The target was a Wadjet protein JetD C-terminal domain-containing protein from Corynebacterium, or possibly one domain of it. The site combined an exposed strand, a neighboring helical surface with hydrophobic side chains, and a patch rich in acidic residues.

Target sequence: MSCTPTERHITYWGDLDAAGFAILNAVRAHFPHTTSLLMDTATVTEFQHLAVPDPGDGSAALTHLSTEEQRAYRLLFTACRLRIEQERIPFAHVNAVIHATLAAA

The binder was a nanobody, which started as: EVQLVESGGGLVQTGGSLRLSCTASGSISFNYRMGWYRQVPGTQYELVAGISSRGRTNYEDSVKGRFTISRDNAKNTLYLQMNSLKPEDTGMYYCAGFLGFLLLNSWGQGTQVTVSS

Folding the sequences together gives this model.
């Protein structure tokens, strides 16, 4: 019996910036099972050399982020006012993470 | 329900070209990041080409220089021009947008690309 969840997985991947985390937050408010791709502290740490200033507005409360996503957001935006554009992350790295994530599911 | 409709696949010889198209049913916007993914049946999806909201493109190394992603926002259509095709490009190709990125039920039917040697 398959009512929804196994066929309706949303994986969101956005820029690591105030706007991107706000979008993830909004998506998860409607789809609680949403997971994120490359929006965690490991990604921030590995690709911080790609970071640039984030002019975004971080005043909204983001209550639907996971603990790890909150940590990444605080590390990058709250502490440093920085952002990482997702299209600068090498696709070899992206595909490796996709493969590991889908294999674990 | 949002449906993405991929088309343009087919059987082609090594060295050939195909142009894939992706249109959305309904009122979804392609003004966020979009990508083309491919999958050999029974394996995992591989992101091969992506385009940002500002039009910046990026490619998986094995297709760089051969594939070109583009978008016509007025027609809400995403394209993938595939040149110099190789047998290893064979697979089912899907497009995905911001609302259903990697969502299995939001994937369209896909379009099969088969490259013979």
């Amino acid at each position: 019996m398959s009512c929804t969840p196994t066929e309706r997985h949303i994986t969101y991947w956005g820029d690591l910036d105030a706007a991107g985390f706000a979008i993830l937050n909004a998506v998860r408010a409607h789809f609680p099972h949403t997971t994120s791709l490359l929006m965690d502290t490991a990604t921030v740490t590995e690709f911080q050399h790609l970071a640039v200033p984030d002019p975004g507005d971080g005043s909204a409360a983001l209550t639907h982020l996971s603990t790890e996503e909150q940590r990444a957001y605080r590390l990058l935006f709250t502490a440093c006012r920085l952002r990482i554009e997702q299209e600068r992350i090498p696709f070899a790295h992206v595909n490796a993470v996709i493969h590991a994530t889908l294999a674990a599911a | 329900e949002v449906q993405l409709v991929e088309s343009g696949g087919g059987l082609v010889q090594t060295g050939g070209s195909l142009r894939l198209s992706c249109t959305a049913s309904g009122s979804i916007s392609f003004n966020y990041r979009m990508g083309w993914y491919r999958q050999v049946p029974g394996t995992q999806y591989e992101l091969v080409a992506g385009i940002s909201s500002r039009g910046r493109t990026n490619y998986e190394d094995s297709v760089k220089g051969r594939f070109t992603i583009s978008r016509d926002n007025a027609k809400n259509t995403l394209y993938l021009q595939m040149n110099s095709l190789k047998p290893e490009d064979t697979g089912m190709y899907y497009c995905a947008g911001f609302l259903g990125f990697l969502l299995l039920n939001s994937w369209g039917q896909g379009t099969q690309v088969t490259v013979s040697s």

All structures and binding outcomes here were predicted by computation, and none was measured. Residues are numbered sequentially along each chain, not by an antibody scheme.

In the starting model, the nanobody's CDR1 and CDR2 loops faced the acidic patch, CDR3 lay along the strand, and the framework rested against the helical surface.

The first mutant combined S52N in CDR2 with F98D in CDR3, and computed binding went up. N52 kept serine's contact with target E87 and added a hydrogen bond to it. Where F98 had only grazed target Y12, D98 packed against it and made a backbone-to-backbone hydrogen bond with target W13. Binder L99 also settled onto target I10 and V27. Either substitution could have driven the gain, and both entered the baseline, the best design so far.

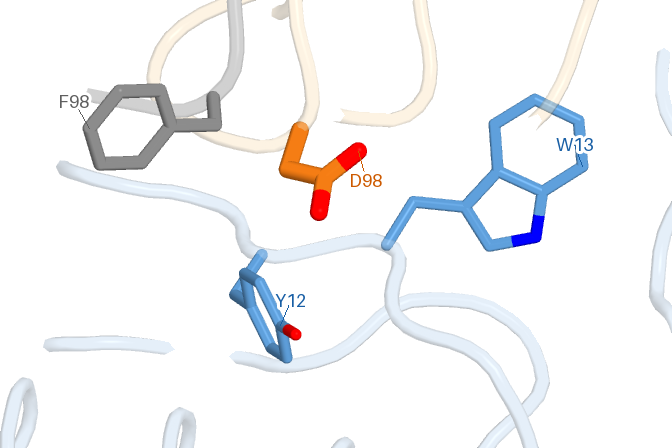
F98D beside target Y12 and W13, with the old side chain in gray, the new one in orange and target residues in blue. Dashes in these pictures mark polar contacts in a single prediction; the text counts only contacts that most of the models share.

R56Q, in CDR2, sent computed binding sharply down. The arginine had formed a salt bridge with target E85 and lain against E87 and R88, whereas glutamine hardly reached E85. A long, positive side chain apparently earned its place despite the like charge of target R88.

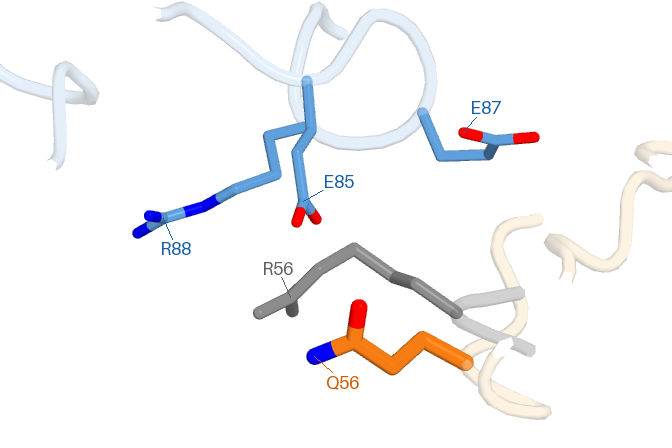
R56Q with target E85, E87 and R88.

With S106A in CDR3, computed binding went down. Neither side chain touched the target consistently, so direct contacts did not explain the result. Elsewhere, binder R33 lost its bonds to target W13 and D15, and binder N52 its hydrogen bond to target E87, suggesting an indirect effect.

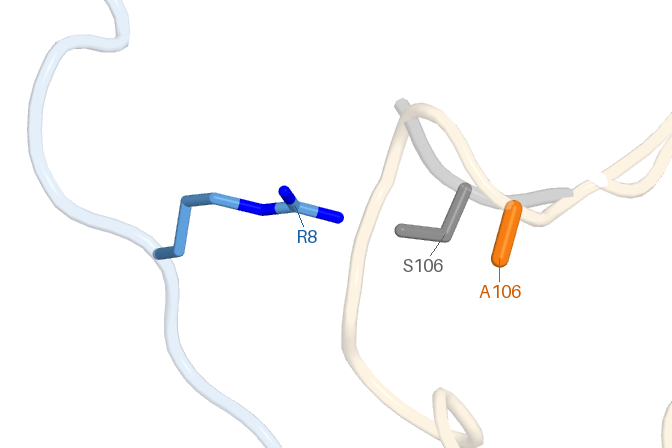
S106A shown with target R8.

Computed binding rose with N58G in CDR2. Asparagine had hydrogen-bonded to the backbone of target E87 and I89 and leaned on F91, while glycine only brushed E87 and F91. However, binder E60 now packed against target F91, so removing the side chain may have let this stretch fit better. G58 joined the baseline.

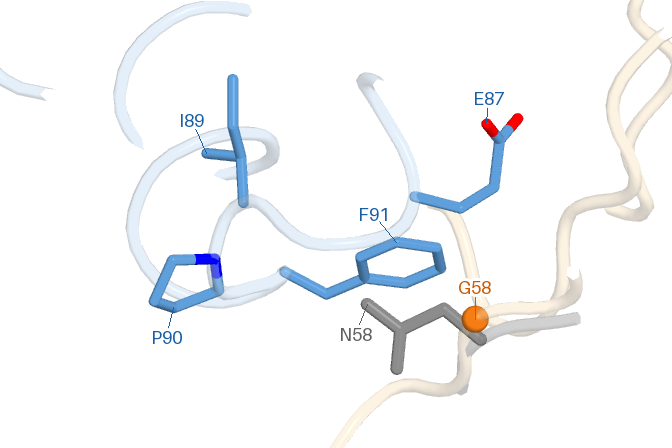
N58G near target E87, I89, P90 and F91.

Pairing N52S with R54N in CDR2 brought computed binding far down. Serine gave up asparagine's hydrogen bonds to target E85 and E87, and N54 lost arginine's packing against target R83. Any relief from separating those positive charges seemed too small to compensate.

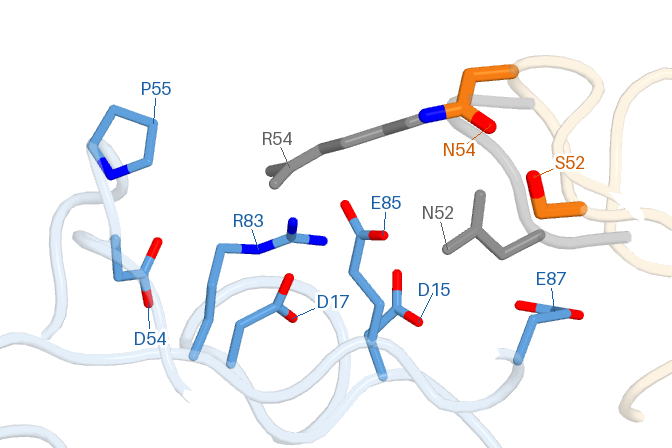
N52S and R54N amid target residues including R83, E85 and E87.

The next mutant carried R33S in CDR1 and N52R, and computed binding fell steeply. R33 had formed salt bridges with target D15 and E87 and hydrogen-bonded to the W13 backbone, while N52 had held target E85 and E87. The mutant could not be placed reliably on the target, so an arginine at binder position 52 did not appear to replace what was lost.

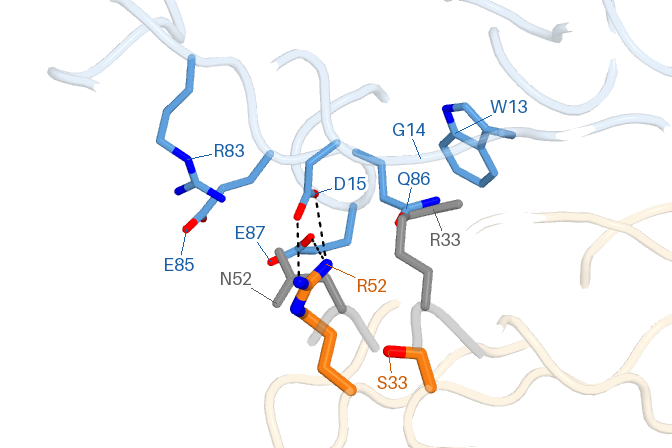
R33S and N52R with target residues including W13, D15, E85 and E87.

F101Y added just a hydroxyl to CDR3, and computed binding dropped a long way. Phenylalanine had nestled against target L37 and I98, but tyrosine found no lasting contact, and binder R33 lost its bonds to target W13 and D15. A polar group was probably costly to bury among those hydrophobic side chains.

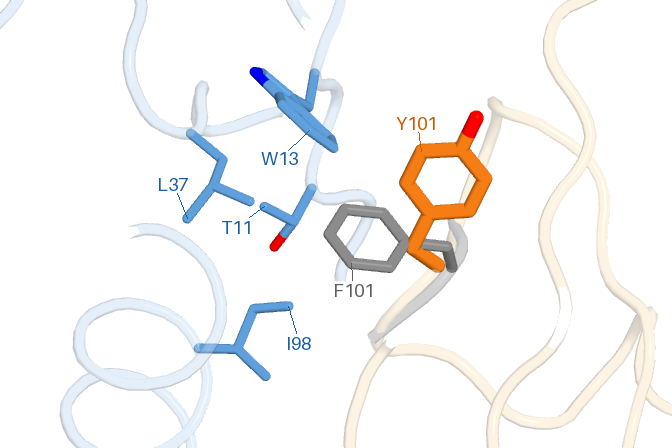
F101Y beside target T11, W13, L37 and I98.

Y59H in CDR2 left computed binding essentially unchanged. Both rings only skimmed target F91, consistent with a position at the edge of the interface. The baseline kept its tyrosine.

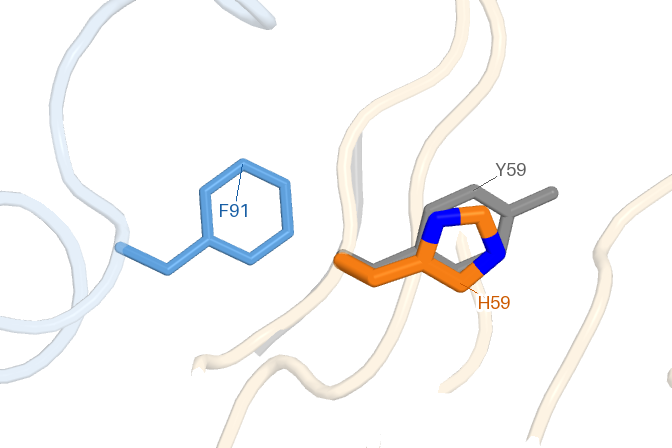
Y59H next to target F91.

Together, I51G and N52Y in CDR2 and L99F in CDR3 drove computed binding far down. Glycine lost isoleucine's faint contact with target E87, and Y52 rested on target Q86 and E87 without asparagine's hydrogen bonds. F99 scarcely met target Y12, where leucine had packed against both Y12 and V27. The nanobody also shifted on the target, perhaps to accommodate the larger rings.

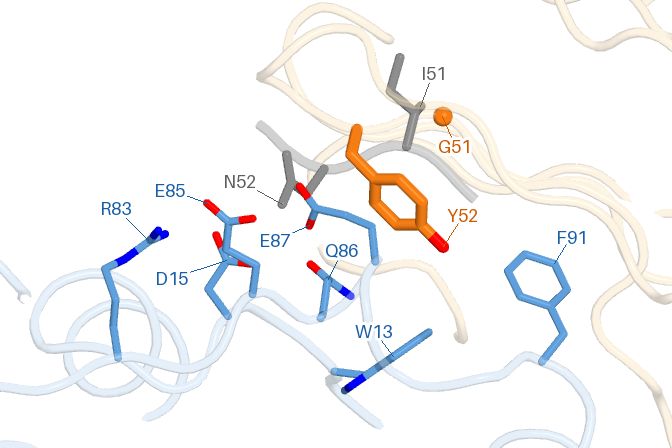
I51G and N52Y with target residues including E85, Q86 and E87.

With R54P, computed binding declined. Arginine's packing against target R83 gave way to a glancing contact with E85, although binder Q44 gained a contact with target L102. Either the lost packing or proline's constraint on the loop could have been responsible.

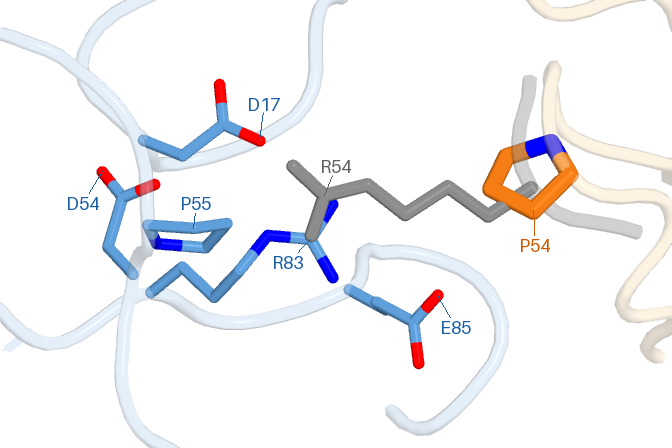
R54P among target D17, D54, P55, R83 and E85.

A mutant combining N52S, R54N and D98L showed a large fall in computed binding. S52 made a backbone hydrogen bond with target E87 but lost the link to E85, and N54 only grazed target R83. L98 kept neither aspartate's packing against target Y12 nor its backbone pairing with W13, so both CDR2 and CDR3 had lost contacts.

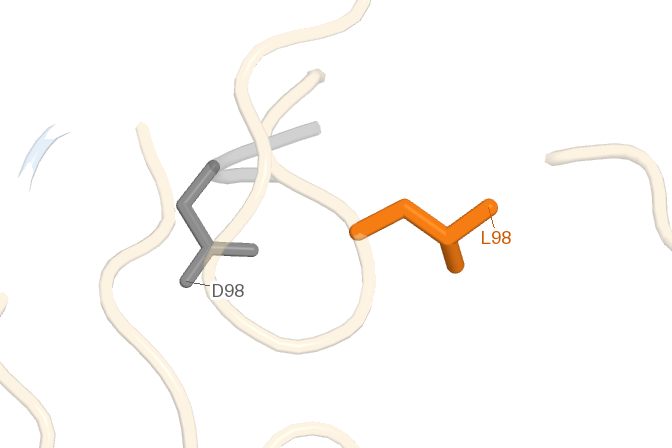
D98L with the old binder laid onto the new pose and no target residue close enough to draw.

R33Y with R56S also took computed binding steeply down. These substitutions removed the arginines that had paired with target D15, E85 and E87, and no dependable binding arrangement emerged. Neutral side chains presumably complemented the acidic patch poorly.

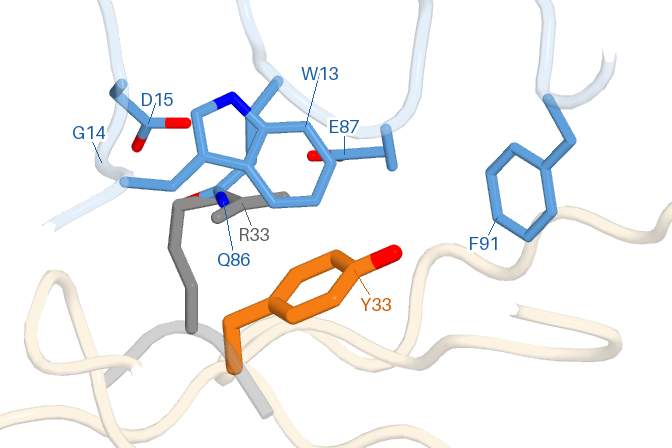
R33Y with target residues including W13, D15, Q86 and E87.

Combining R54S with D98L and L103S in CDR3 lowered computed binding greatly. S54 lost the packing against target R83, and L98 leaned on target W13 without aspartate's backbone bond or its contact with Y12. Where L103 had rested on target H9, serine only skimmed H9, I10 and T11. Any of these losses could have contributed.

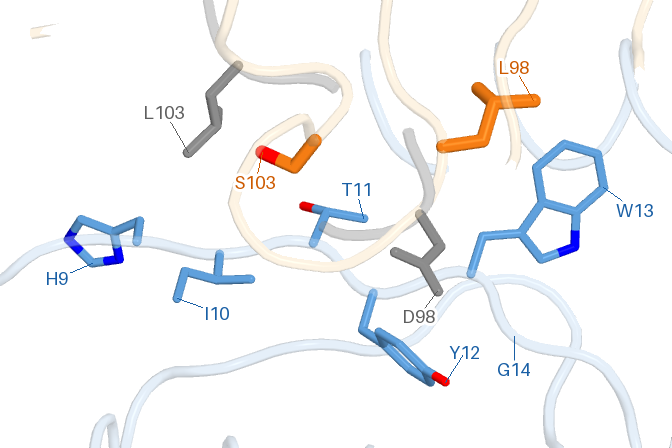
D98L and L103S along target H9, I10, T11, Y12, W13 and G14.

When G58V was tried, computed binding plunged. Glycine had sat lightly against target E87 and F91, and with valine the nanobody's placement became uncertain. Given that glycine had also outperformed asparagine, this spot probably had little room for a branched side chain or benefited from a flexible backbone.

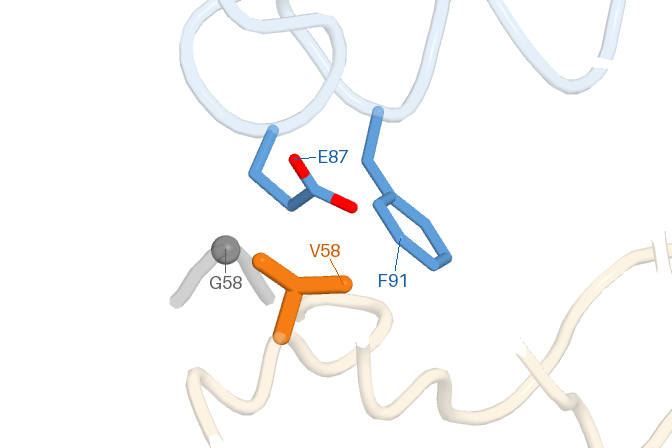
G58V beside target E87 and F91.

A mutant carrying Y32R in CDR1, Y59H and L99I moved computed binding up. Neither residue at position 32 touched the target consistently, H59 skimmed target F91 as tyrosine had, and I99 kept leucine's packing against target Y12 and V27. The contacts therefore left the gain unexplained. Y59H alone had made little difference, which pointed to the other substitutions or to the combination. All three entered the baseline.

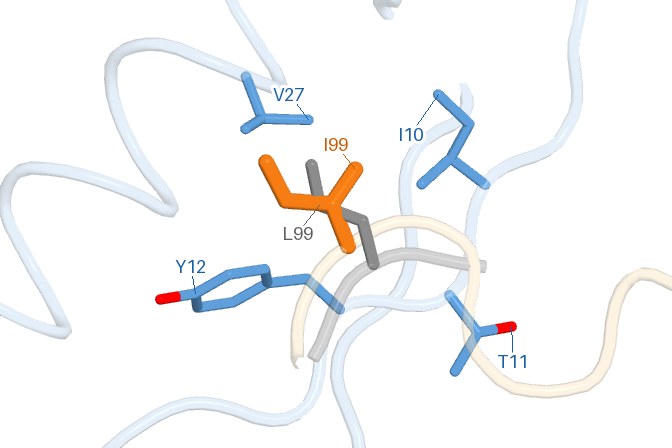
L99I with target I10, T11, Y12 and V27.

S53R in CDR2, paired with D98L, pulled computed binding far down. Serine had hydrogen-bonded to target D15, but arginine found no stable partner despite its complementary charge, perhaps because it was too long. L98 packed against target Y12 and W13 without aspartate's hydrogen bonds to them. Binder R54 also lost a salt bridge with target D54.

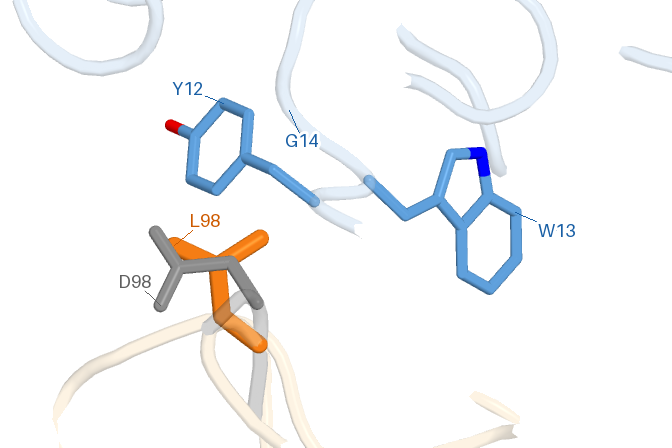
D98L beside target Y12, W13 and G14.

With R33Y, N52Y and R54W, computed binding went sharply down. The original residues had supplied salt bridges to target E87 and D54 and hydrogen bonds to W13, E85 and E87. The mutant had no reliable position on the target, suggesting that bulky aromatic rings were a poor replacement for this polar network.

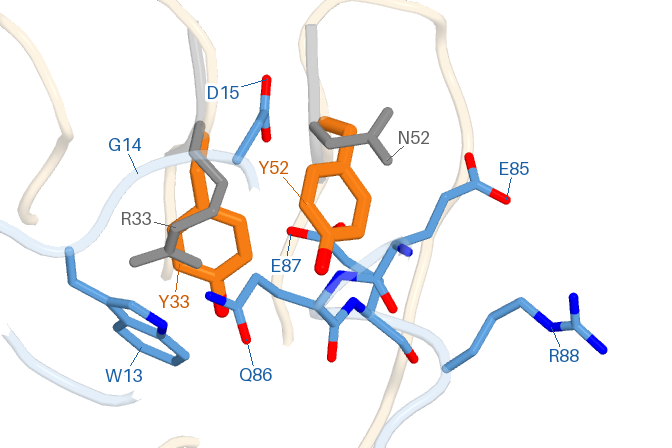
R33Y and N52Y, laid onto the earlier design's pose, with target residues including W13, D15, E85 and E87.

The best design overall carried Y32R, S52N, N58G, Y59H, F98D and L99I. Its computed binding was far above that of the starting nanobody, and its interface was predicted with confidence.

Final sequence: EVQLVESGGGLVQTGGSLRLSCTASGSISFNRRMGWYRQVPGTQYELVAGINSRGRTGHEDSVKGRFTISRDNAKNTLYLQMNSLKPEDTGMYYCAGDIGFLLLNSWGQGTQVTVSS

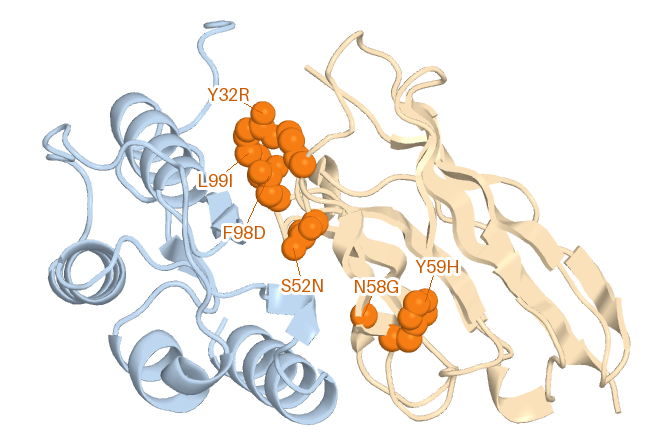
The whole final complex, with the target in pale blue, the binder in pale orange and side chains that differ from the start as orange spheres.

At the acidic patch, the predictions favored positive charges and compact hydrogen-bonding groups. Binder R33, R54 and R56 paired with target E87, D54 and E85, respectively, while binder N52 bonded to target E85 and E87, and binder S53 to target D15. Along the strand, they favored aspartate at binder position 98, an aliphatic residue at 99, and phenylalanine at 101 against target L37 and I98. Glycine did best at binder position 58, with framework L47 and E60 resting on target F91.

The predictions argued against removing the positive charge at binder position 56, placing proline at 54 or valine at 58, adding a hydroxyl at 101, or taking one away at 106. Mutants that replaced R33 or N52, or put leucine at 98, all had much lower computed binding, although those substitutions were only ever tried alongside others.